The target is a YlxR domain-containing protein: MKKKKKVPERKCVITNEMKPKKDLIRIVRNKEGEVFVDETGKKNGRGAYLSKDKSVIEQARKTGILNKTLNAEISPTIYDELEALVEGD

The starting antibody Fv, with heavy (H:) and light (L:) chains each numbered sequentially and target residues left unprefixed: VH: EVQLVESGGGLVQPGGSLRLSCAASGYVFEYYSIHWVRQAPGKGLEWVARVDPLRGRTSYNQKFKGRFTLSVDNSKNTAYLQMNSLRAEDTAVYYCARGWLDWWGQGTLVTVSS VL: DIQMTQSPSSLSASVGDRVTITCRSSQSIITSEGRNRLHWYQQKPGKAPKLLIYTASRLQSGVPSRFSGSGSGTDFTLTISSLQPEDFATYFCSQNLKGLVTFGQGTKVEIK

Structure prediction before any mutation:
Amino acid sequence: MKKKKKVPERKCVITNEMKPKKDLIRIVRNKEGEVFVDETGKKNGRGAYLSKDKSVIEQARKTGILNKTLNAEISPTIYDELEALVEGD
Amino acid sequence: EVQLVESGGGLVQPGGSLRLSCAASGYVFEYYSIHWVRQAPGKGLEWVARVDPLRGRTSYNQKFKGRFTLSVDNSKNTAYLQMNSLRAEDTAVYYCARGWLDWWGQGTLVTVSS
Amino acid sequence: DIQMTQSPSSLSASVGDRVTITCRSSQSIITSEGRNRLHWYQQKPGKAPKLLIYTASRLQSGVPSRFSGSGSGTDFTLTISSLQPEDFATYFCSQNLKGLVTFGQGTKVEIK
């Protein structure tokens, strides 16, 4: 019998729903204050998670919740990258 | 819709003071910085300062250090630029702008005339 | 302080012309994650500036595709592929590395 593995979950900052990490995108602010999309899930820094959902990303862009969550001014390029990740299958 | 409205400009004598206001609406004020940028008649753009409303942190162009002070009132969604010891070369249109300078107000004219 | 130098200071061109404006920074404006902190603005007489291009090459929403940006590090270019009458304006570059902002001196584009 193969051992059952526990799937880590995180909260989407827009929906407040817990989801498996594989269903979320991590956005990180590193110690230098640079904000980037962390596709590995392992980059050092303060992180926030968004559902892989077009409407969630649009709501994050509109509300600015990541600015609050990461205590940083989020580059518009971050939202372009997030949109690209969910528009591709 | 995001709106930024400057007010408080006018005619002032050298050595005088003015306080400019930037009233913001259409977004969550605390989530975005506010910048002040000025433009002297016929001249280019000059960044003055920024304030982060959530924590009140400020950054200044060193040219204006000690004469200009930014503040916010989060209850009114308003940022302020206090300008002291004004000089003729401070004559300009003063704009406020949000965040990545993607939204700008219409500007308010400050004239410092001896 | 990071100085931004634009060239030319002014130009005259005809409708349909390809227009190129350059911007040079006194030091590299790339972040540790490889993003250029270079932005382009358009300003028409009596109006506030309008963001055209962010992060060197990304087109702001609602900006016509005839505008494009390129370059990296210290040398950047704004291109208008086919000048239109509404493009008569002054264009500024800016940098916002490390929380401070500086602008180029501007380039006035006049229609012949």

All structures and changes in binding described here are computed predictions, not laboratory measurements.

## Candidate 1

What does L:Arg58Asp do in CDR-L2?

Result: It is predicted to diminish binding, so the starting design remains the reference. The arginine's salt bridge to Asp80 gives way to a hydrogen bond with Thr77, and L:Tyr54 stops packing against Asp80. This acidic patch of the target probably prefers a positive partner.

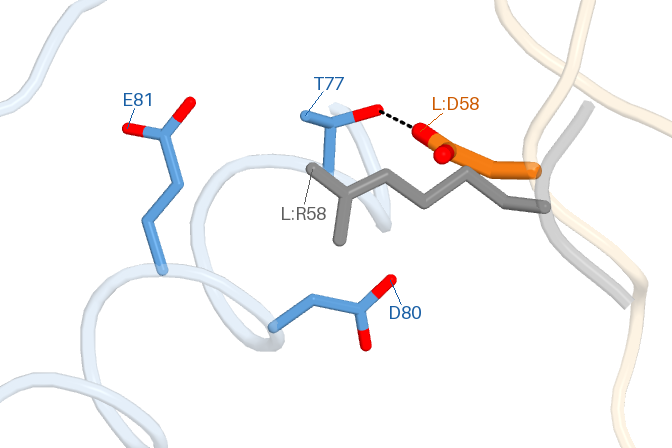
L:Arg58Asp beside Thr77, Asp80 and Glu81, with the old side chain gray, the new one orange and target residues blue. These views use one predicted model apiece and draw its polar contacts as dashes; the text counts only contacts that most of the models share.

## Candidate 2

How does H:Ser33Lys fare in CDR-H1?

Result: It ranks about the same and is not kept. Serine hydrogen-bonds to Glu73 through both backbone and side chain, whereas lysine only rests against it, forming no salt bridge despite their opposite charges.

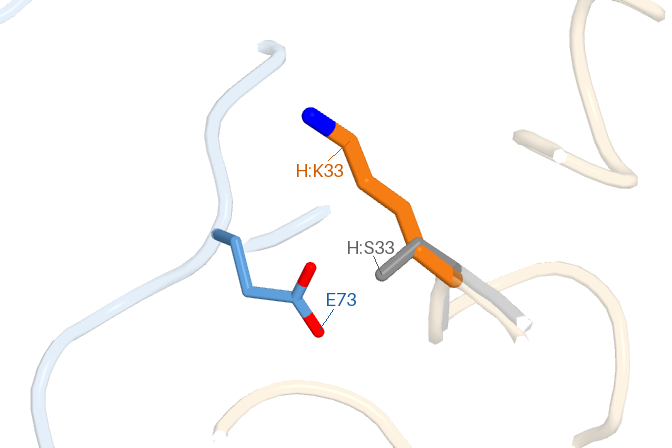
H:Ser33Lys next to Glu73.

## Candidate 3

What happens with H:Tyr32Phe/H:Ser33Asn/L:Arg58Asp?

Result: The modelled interface improves, and this becomes the reference. H:Phe32 extends its packing from Gly64 to Thr63, while H:Asn33 keeps the hydrogen bonds to Glu73 and adds packing. Nearby, H:Leu54 and H:Arg55 gain contacts with Lys68. L:Asp58 again gives up the Asp80 salt bridge; since it ranks worse alone, the benefit probably comes from the heavy-chain mutations.

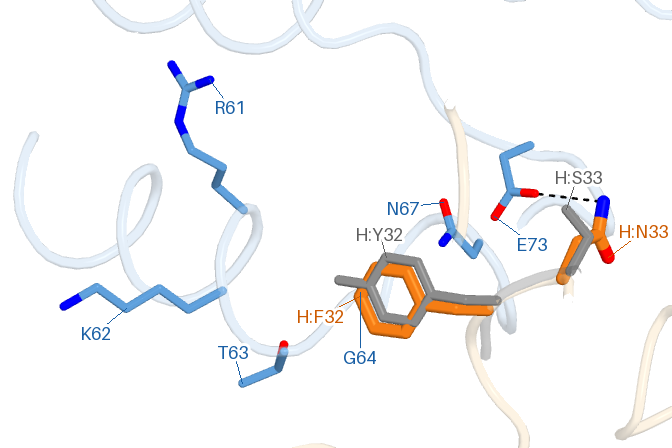
H:Tyr32Phe/H:Ser33Asn near Thr63, Gly64, Asn67 and Glu73.

## Candidate 4

What is the effect of H:Tyr31Phe/H:Phe32Tyr/L:Arg35Lys?

Result: The candidate ranks far worse and is dropped. In the reference, the two aromatic residues lie against Thr63, Gly64, Ile65 and Lys68, and L:Arg35 forms salt bridges with Glu34 and Glu81. Although each swap is conservative, the mutant cannot be placed reliably on the target, so contacts cannot show which is responsible.

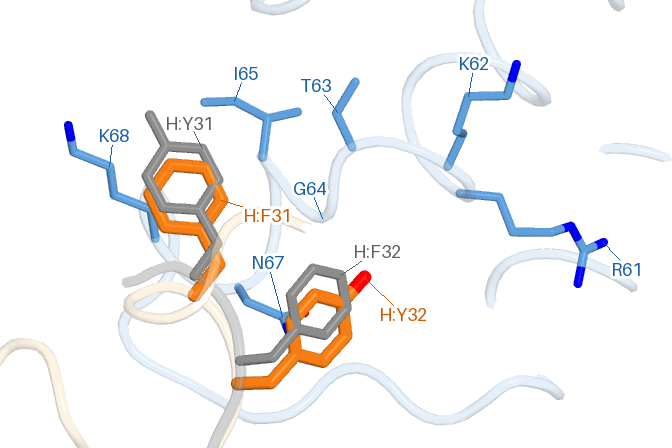
H:Tyr31Phe/H:Phe32Tyr with Thr63, Gly64, Ile65, Asn67 and Lys68.

## Candidate 5

How does H:Val28Phe/H:Leu54Gly/L:Arg35Gly compare?

Result: The predicted effect is negative, and the reference stands. H:Phe28 packs against Thr63, which valine only grazes, but the glycines remove H:Leu54's contact with Lys68 and L:Arg35's salt bridges. H:Arg55 and H:Arg57 also lose hydrogen bonds. Together these losses plausibly outweigh the added packing.

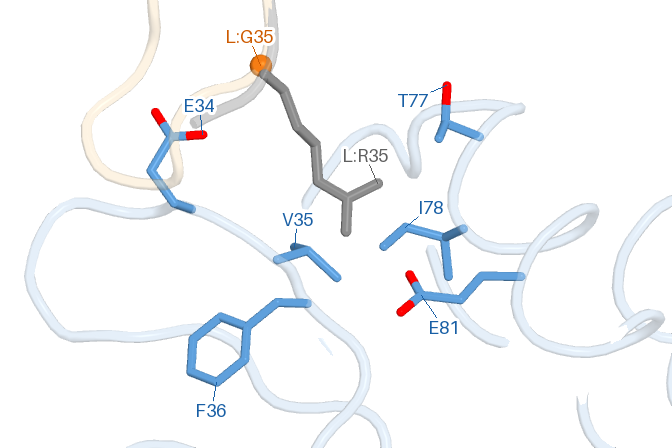
L:Arg35Gly facing Glu34, Val35, Phe36 and Glu81.

## Candidate 6

What does the reversion L:Asp58Arg do?

Result: It is predicted to boost binding and joins H:Phe32 and H:Asn33 in the reference. Aspartate hydrogen-bonds to Thr77 but sits near the like charge of Asp80. Arginine packs against both and restores the salt bridge, supporting a preference for positive charge here. L:Arg35 also regains a hydrogen bond to the Val35 backbone.

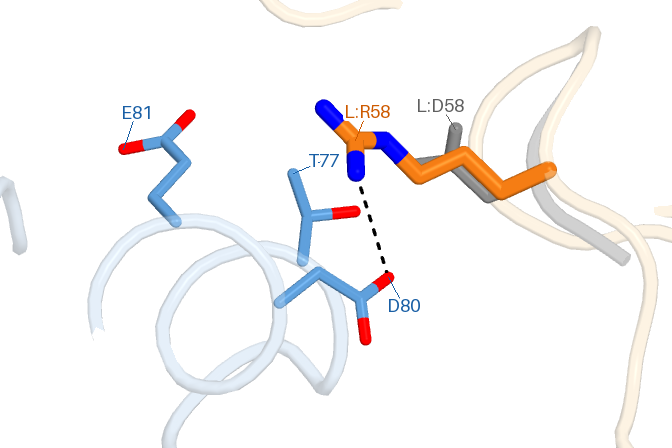
L:Asp58Arg beside Thr77, Asp80 and Glu81.

## Candidate 7

What follows from H:Asn33Ala?

Result: Predicted binding is essentially unchanged, and asparagine stays. Alanine loses the side-chain contacts with Glu73 but keeps the backbone hydrogen bond. The side chain thus seems to matter little, which points to H:Phe32 as the likelier source of candidate 3's gain.

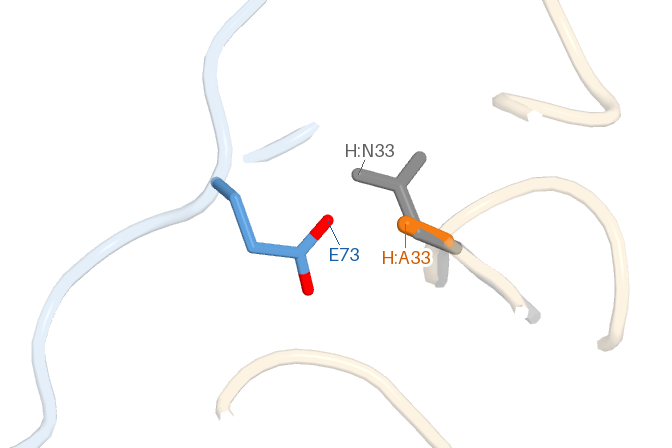
H:Asn33Ala next to Glu73.

## Candidate 8

How does L:Thr55Gln fare in CDR-L2?

Result: It ranks worse, so threonine is retained. Both side chains hydrogen-bond to Thr77, and the contacts do not explain the difference.

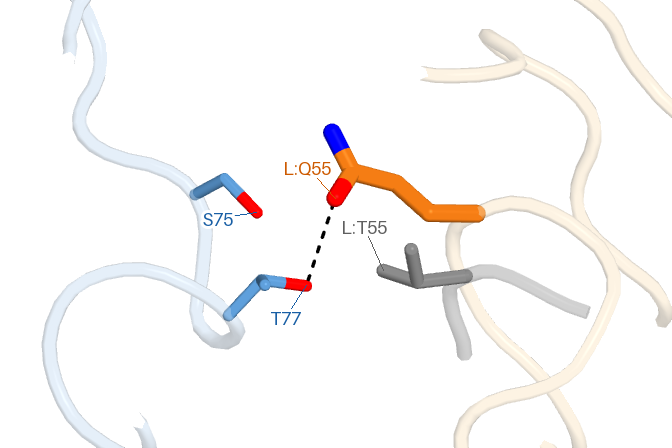
L:Thr55Gln near Ser75 and Thr77.

## Candidate 9

What happens with H:Tyr31Arg/H:Arg57Ser/L:Arg58Leu?

Result: The modelled interface deteriorates, and none of the mutations is kept. H:Arg31 preserves tyrosine's contacts and adds a hydrogen bond to the Thr63 backbone, but brings positive charge close to Lys68. H:Ser57 loses the hydrogen bond to Asn71, and L:Leu58 touches Thr77 but cannot pair with Asp80. Any of these could contribute.

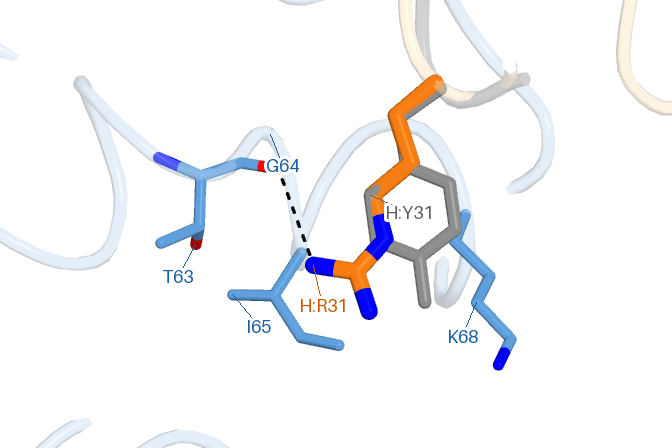
H:Tyr31Arg among Thr63, Gly64, Ile65 and Lys68.

## Candidate 10

What does the framework mutation L:Tyr54Trp do?

Result: It is predicted to diminish binding sharply and is discarded. Tyrosine lies against Pro76, Thr77 and Asp80 and hydrogen-bonds to the last of these. Tryptophan keeps only the Pro76 contact, suggesting that its larger ring fits poorly at the start of this target helix.

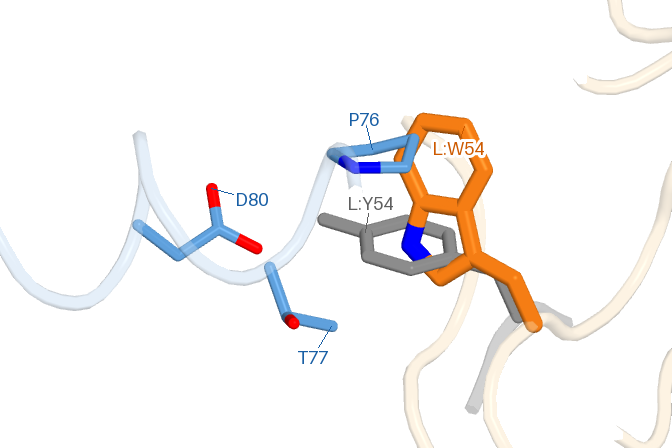
L:Tyr54Trp beside Pro76, Thr77 and Asp80.

## Candidate 11

What is the effect of H:Arg55Asn in CDR-H2?

Result: The predicted effect is negative, so arginine stays. It packs against Asn71 and hydrogen-bonds to both that residue and the Lys68 backbone. Asparagine, probably too short for this job, scarcely reaches Asn71, and H:Arg57 loses its hydrogen bond there too.

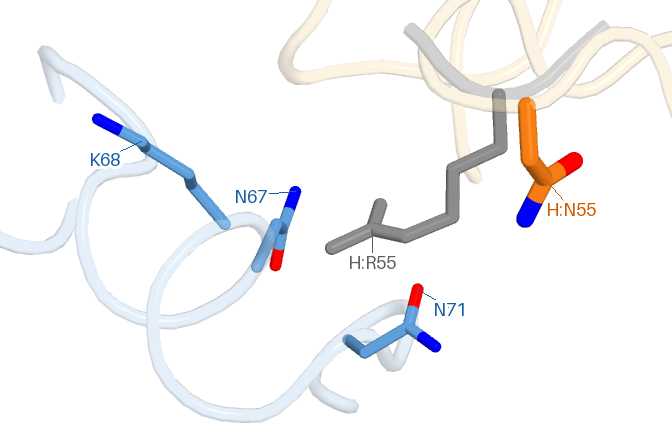
H:Arg55Asn near Asn67, Lys68 and Asn71.

## Candidate 12

How does H:Arg57Lys compare in the same loop?

Result: It ranks about level with the reference and is not adopted. Lysine loses the hydrogen bond to Asn71 and makes no lasting contact, so that bond appears dispensable.

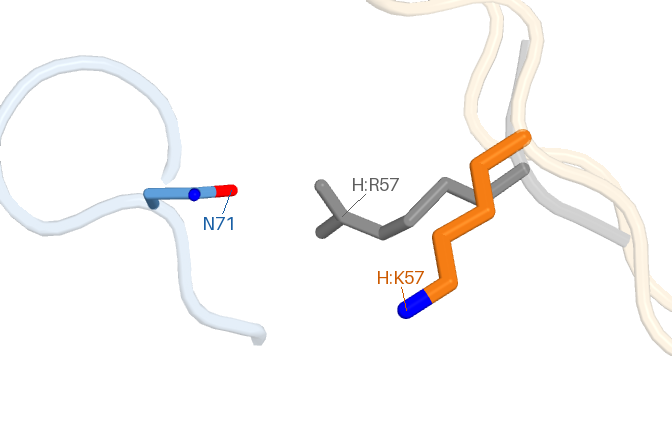
H:Arg57Lys with Asn71.

## Candidate 13

What does the framework mutation L:Tyr54Asp do?

Result: It ranks better and becomes the reference. Aspartate trades tyrosine's packing and Asp80 hydrogen bond for hydrogen bonds to Ser75 and Thr77. Since tryptophan also loses Asp80, the contrast probably reflects how well a short acceptor suits these hydroxyl-bearing residues.

Contacts shift in CDR-L1 too, and may contribute. L:Ser32 gains a hydrogen bond to Glu32, and L:Glu33 gains a backbone hydrogen bond to Glu34 and a salt bridge to Lys43. Meanwhile, L:Arg35 and L:Arg37 lose their salt bridges to Glu34.

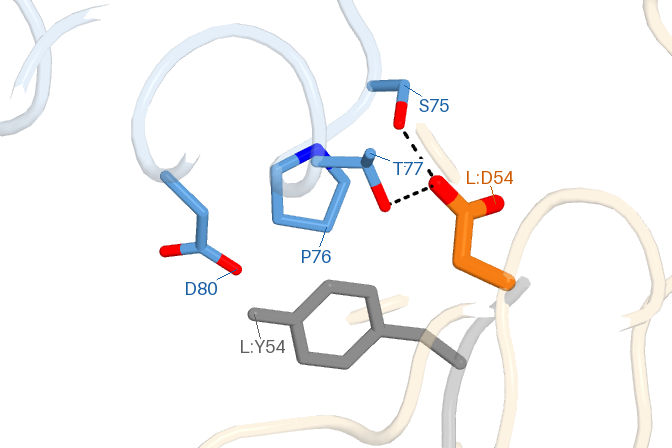
L:Tyr54Asp beside Ser75, Pro76, Thr77 and Asp80.

## Candidate 14

How does H:Tyr31Arg fare on its own?

Result: The modelled interface deteriorates, and tyrosine is retained. Arginine again keeps the packing and adds a hydrogen bond to the Thr63 backbone, but repulsion from Lys68 may outweigh that gain. The light chain also gains some hydrogen bonds while losing those links that join L:Asp54 to Ser75 and L:Arg58 to Glu81, its salt-bridge partner in this reference.

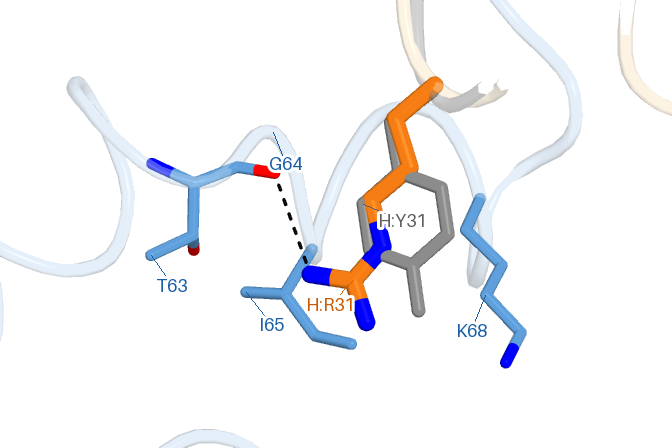
H:Tyr31Arg with Thr63, Gly64, Ile65 and Lys68.

## Candidate 15

What happens with H:Tyr31Trp/H:Arg55Gly/L:Thr31Gln?

Result: The predicted effect is strongly negative, and the reference stands. The mutations alter three contact points at once: H:Tyr31 on Gly64, Ile65 and Lys68, H:Arg55 on Lys68 and Asn71, and L:Thr31 on Glu34. No dependable bound arrangement emerges, so the loss cannot be traced to any one.

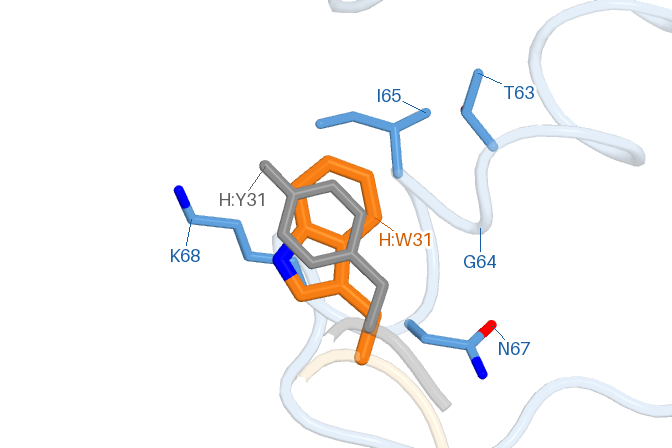
H:Tyr31Trp near Thr63, Gly64, Ile65, Asn67 and Lys68.

## Candidate 16

What follows from H:Asp102Lys in CDR-H3?

Result: It is predicted to diminish binding and is not kept. Aspartate only brushes Pro76, and lysine has no persistent target contact, so the effect may be indirect. Among other shifts, L:Asp54 loses its hydrogen bond to Ser75, and L:Arg58 switches from Glu81 to Asp80.

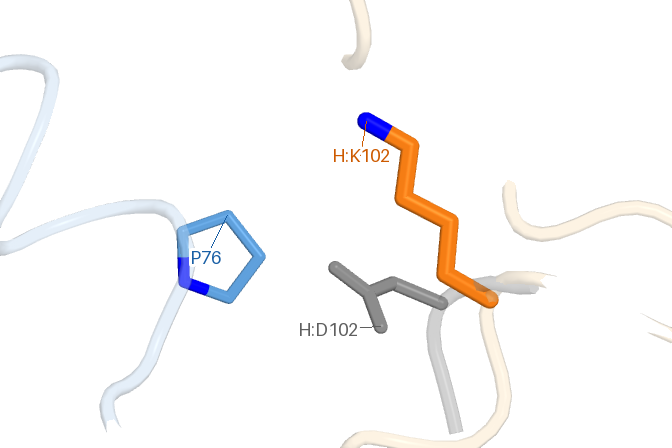
H:Asp102Lys near Pro76.

## Candidate 17

What is the effect of H:Phe32Ser?

Result: It ranks worse, so phenylalanine stays. Serine replaces the ring's packing against Thr63, Gly64 and Asn67 with a hydrogen bond to Asn67, and L:Arg58 loses its Glu81 salt bridge. A broad ring probably covers the surface around this glycine better than a small polar group.

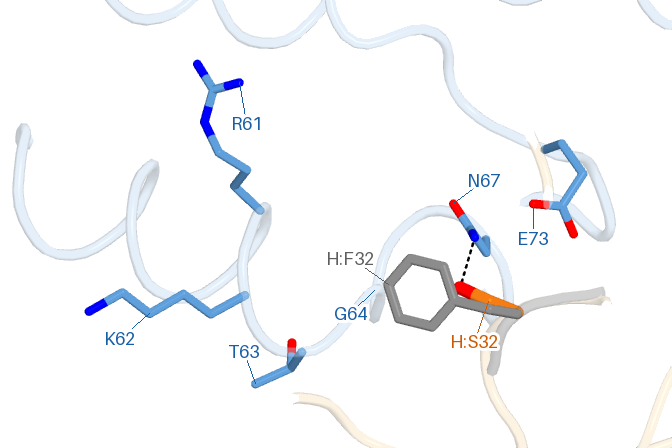
H:Phe32Ser beside Thr63, Gly64 and Asn67.

## Which design ranks best?

Candidate 13, carrying H:Tyr32Phe/H:Ser33Asn/L:Tyr54Asp, ranks far better than the start and has a confidently predicted interface: VH: EVQLVESGGGLVQPGGSLRLSCAASGYVFEYFNIHWVRQAPGKGLEWVARVDPLRGRTSYNQKFKGRFTLSVDNSKNTAYLQMNSLRAEDTAVYYCARGWLDWWGQGTLVTVSS VL: DIQMTQSPSSLSASVGDRVTITCRSSQSIITSEGRNRLHWYQQKPGKAPKLLIDTASRLQSGVPSRFSGSGSGTDFTLTISSLQPEDFATYFCSQNLKGLVTFGQGTKVEIK

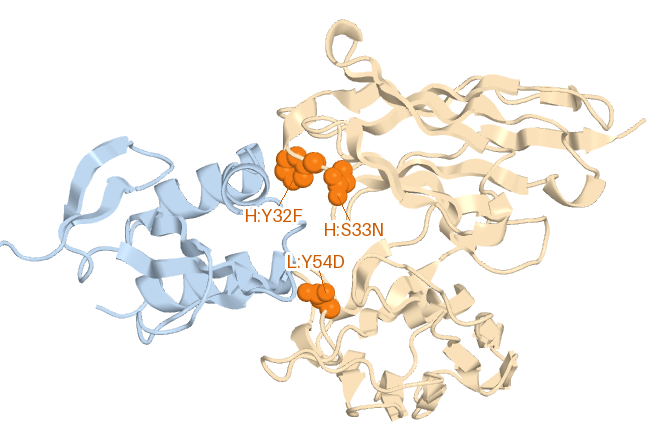
The final complex, with the target pale blue, the binder pale orange and side chains that differ from the start as orange spheres.

## What does this target want from a binder?

On the heavy chain, the predictions favor aromatic rings against the target's Thr63 to Lys68 stretch, namely H:Tyr31 and H:Phe32, and the long reach of H:Arg55 to Lys68 and Asn71. H:Trp100 covers Glu73 through Pro76, though no candidate tests it. H:Asn33 and H:Arg57 look more permissive, tolerating alanine and lysine respectively.

On the light chain, they favor the short acceptor L:Asp54 beside Ser75 and Thr77, threonine over glutamine at L:55, and positive L:Arg58 near Asp80 and Glu81. CDR-L1 adds hydrogen bonds around Glu34 and salt bridges from L:Glu33 to Lys43 and L:Arg35 to Glu81, although none of its residues is tested alone.

The predictions argue against tryptophan at L:54, aspartate at L:58, arginine at H:31, lysine at H:102, and shortening H:Phe32 to serine or H:Arg55 to asparagine. A new hydrogen bond does not appear to compensate for lost ring packing or a nearby like charge.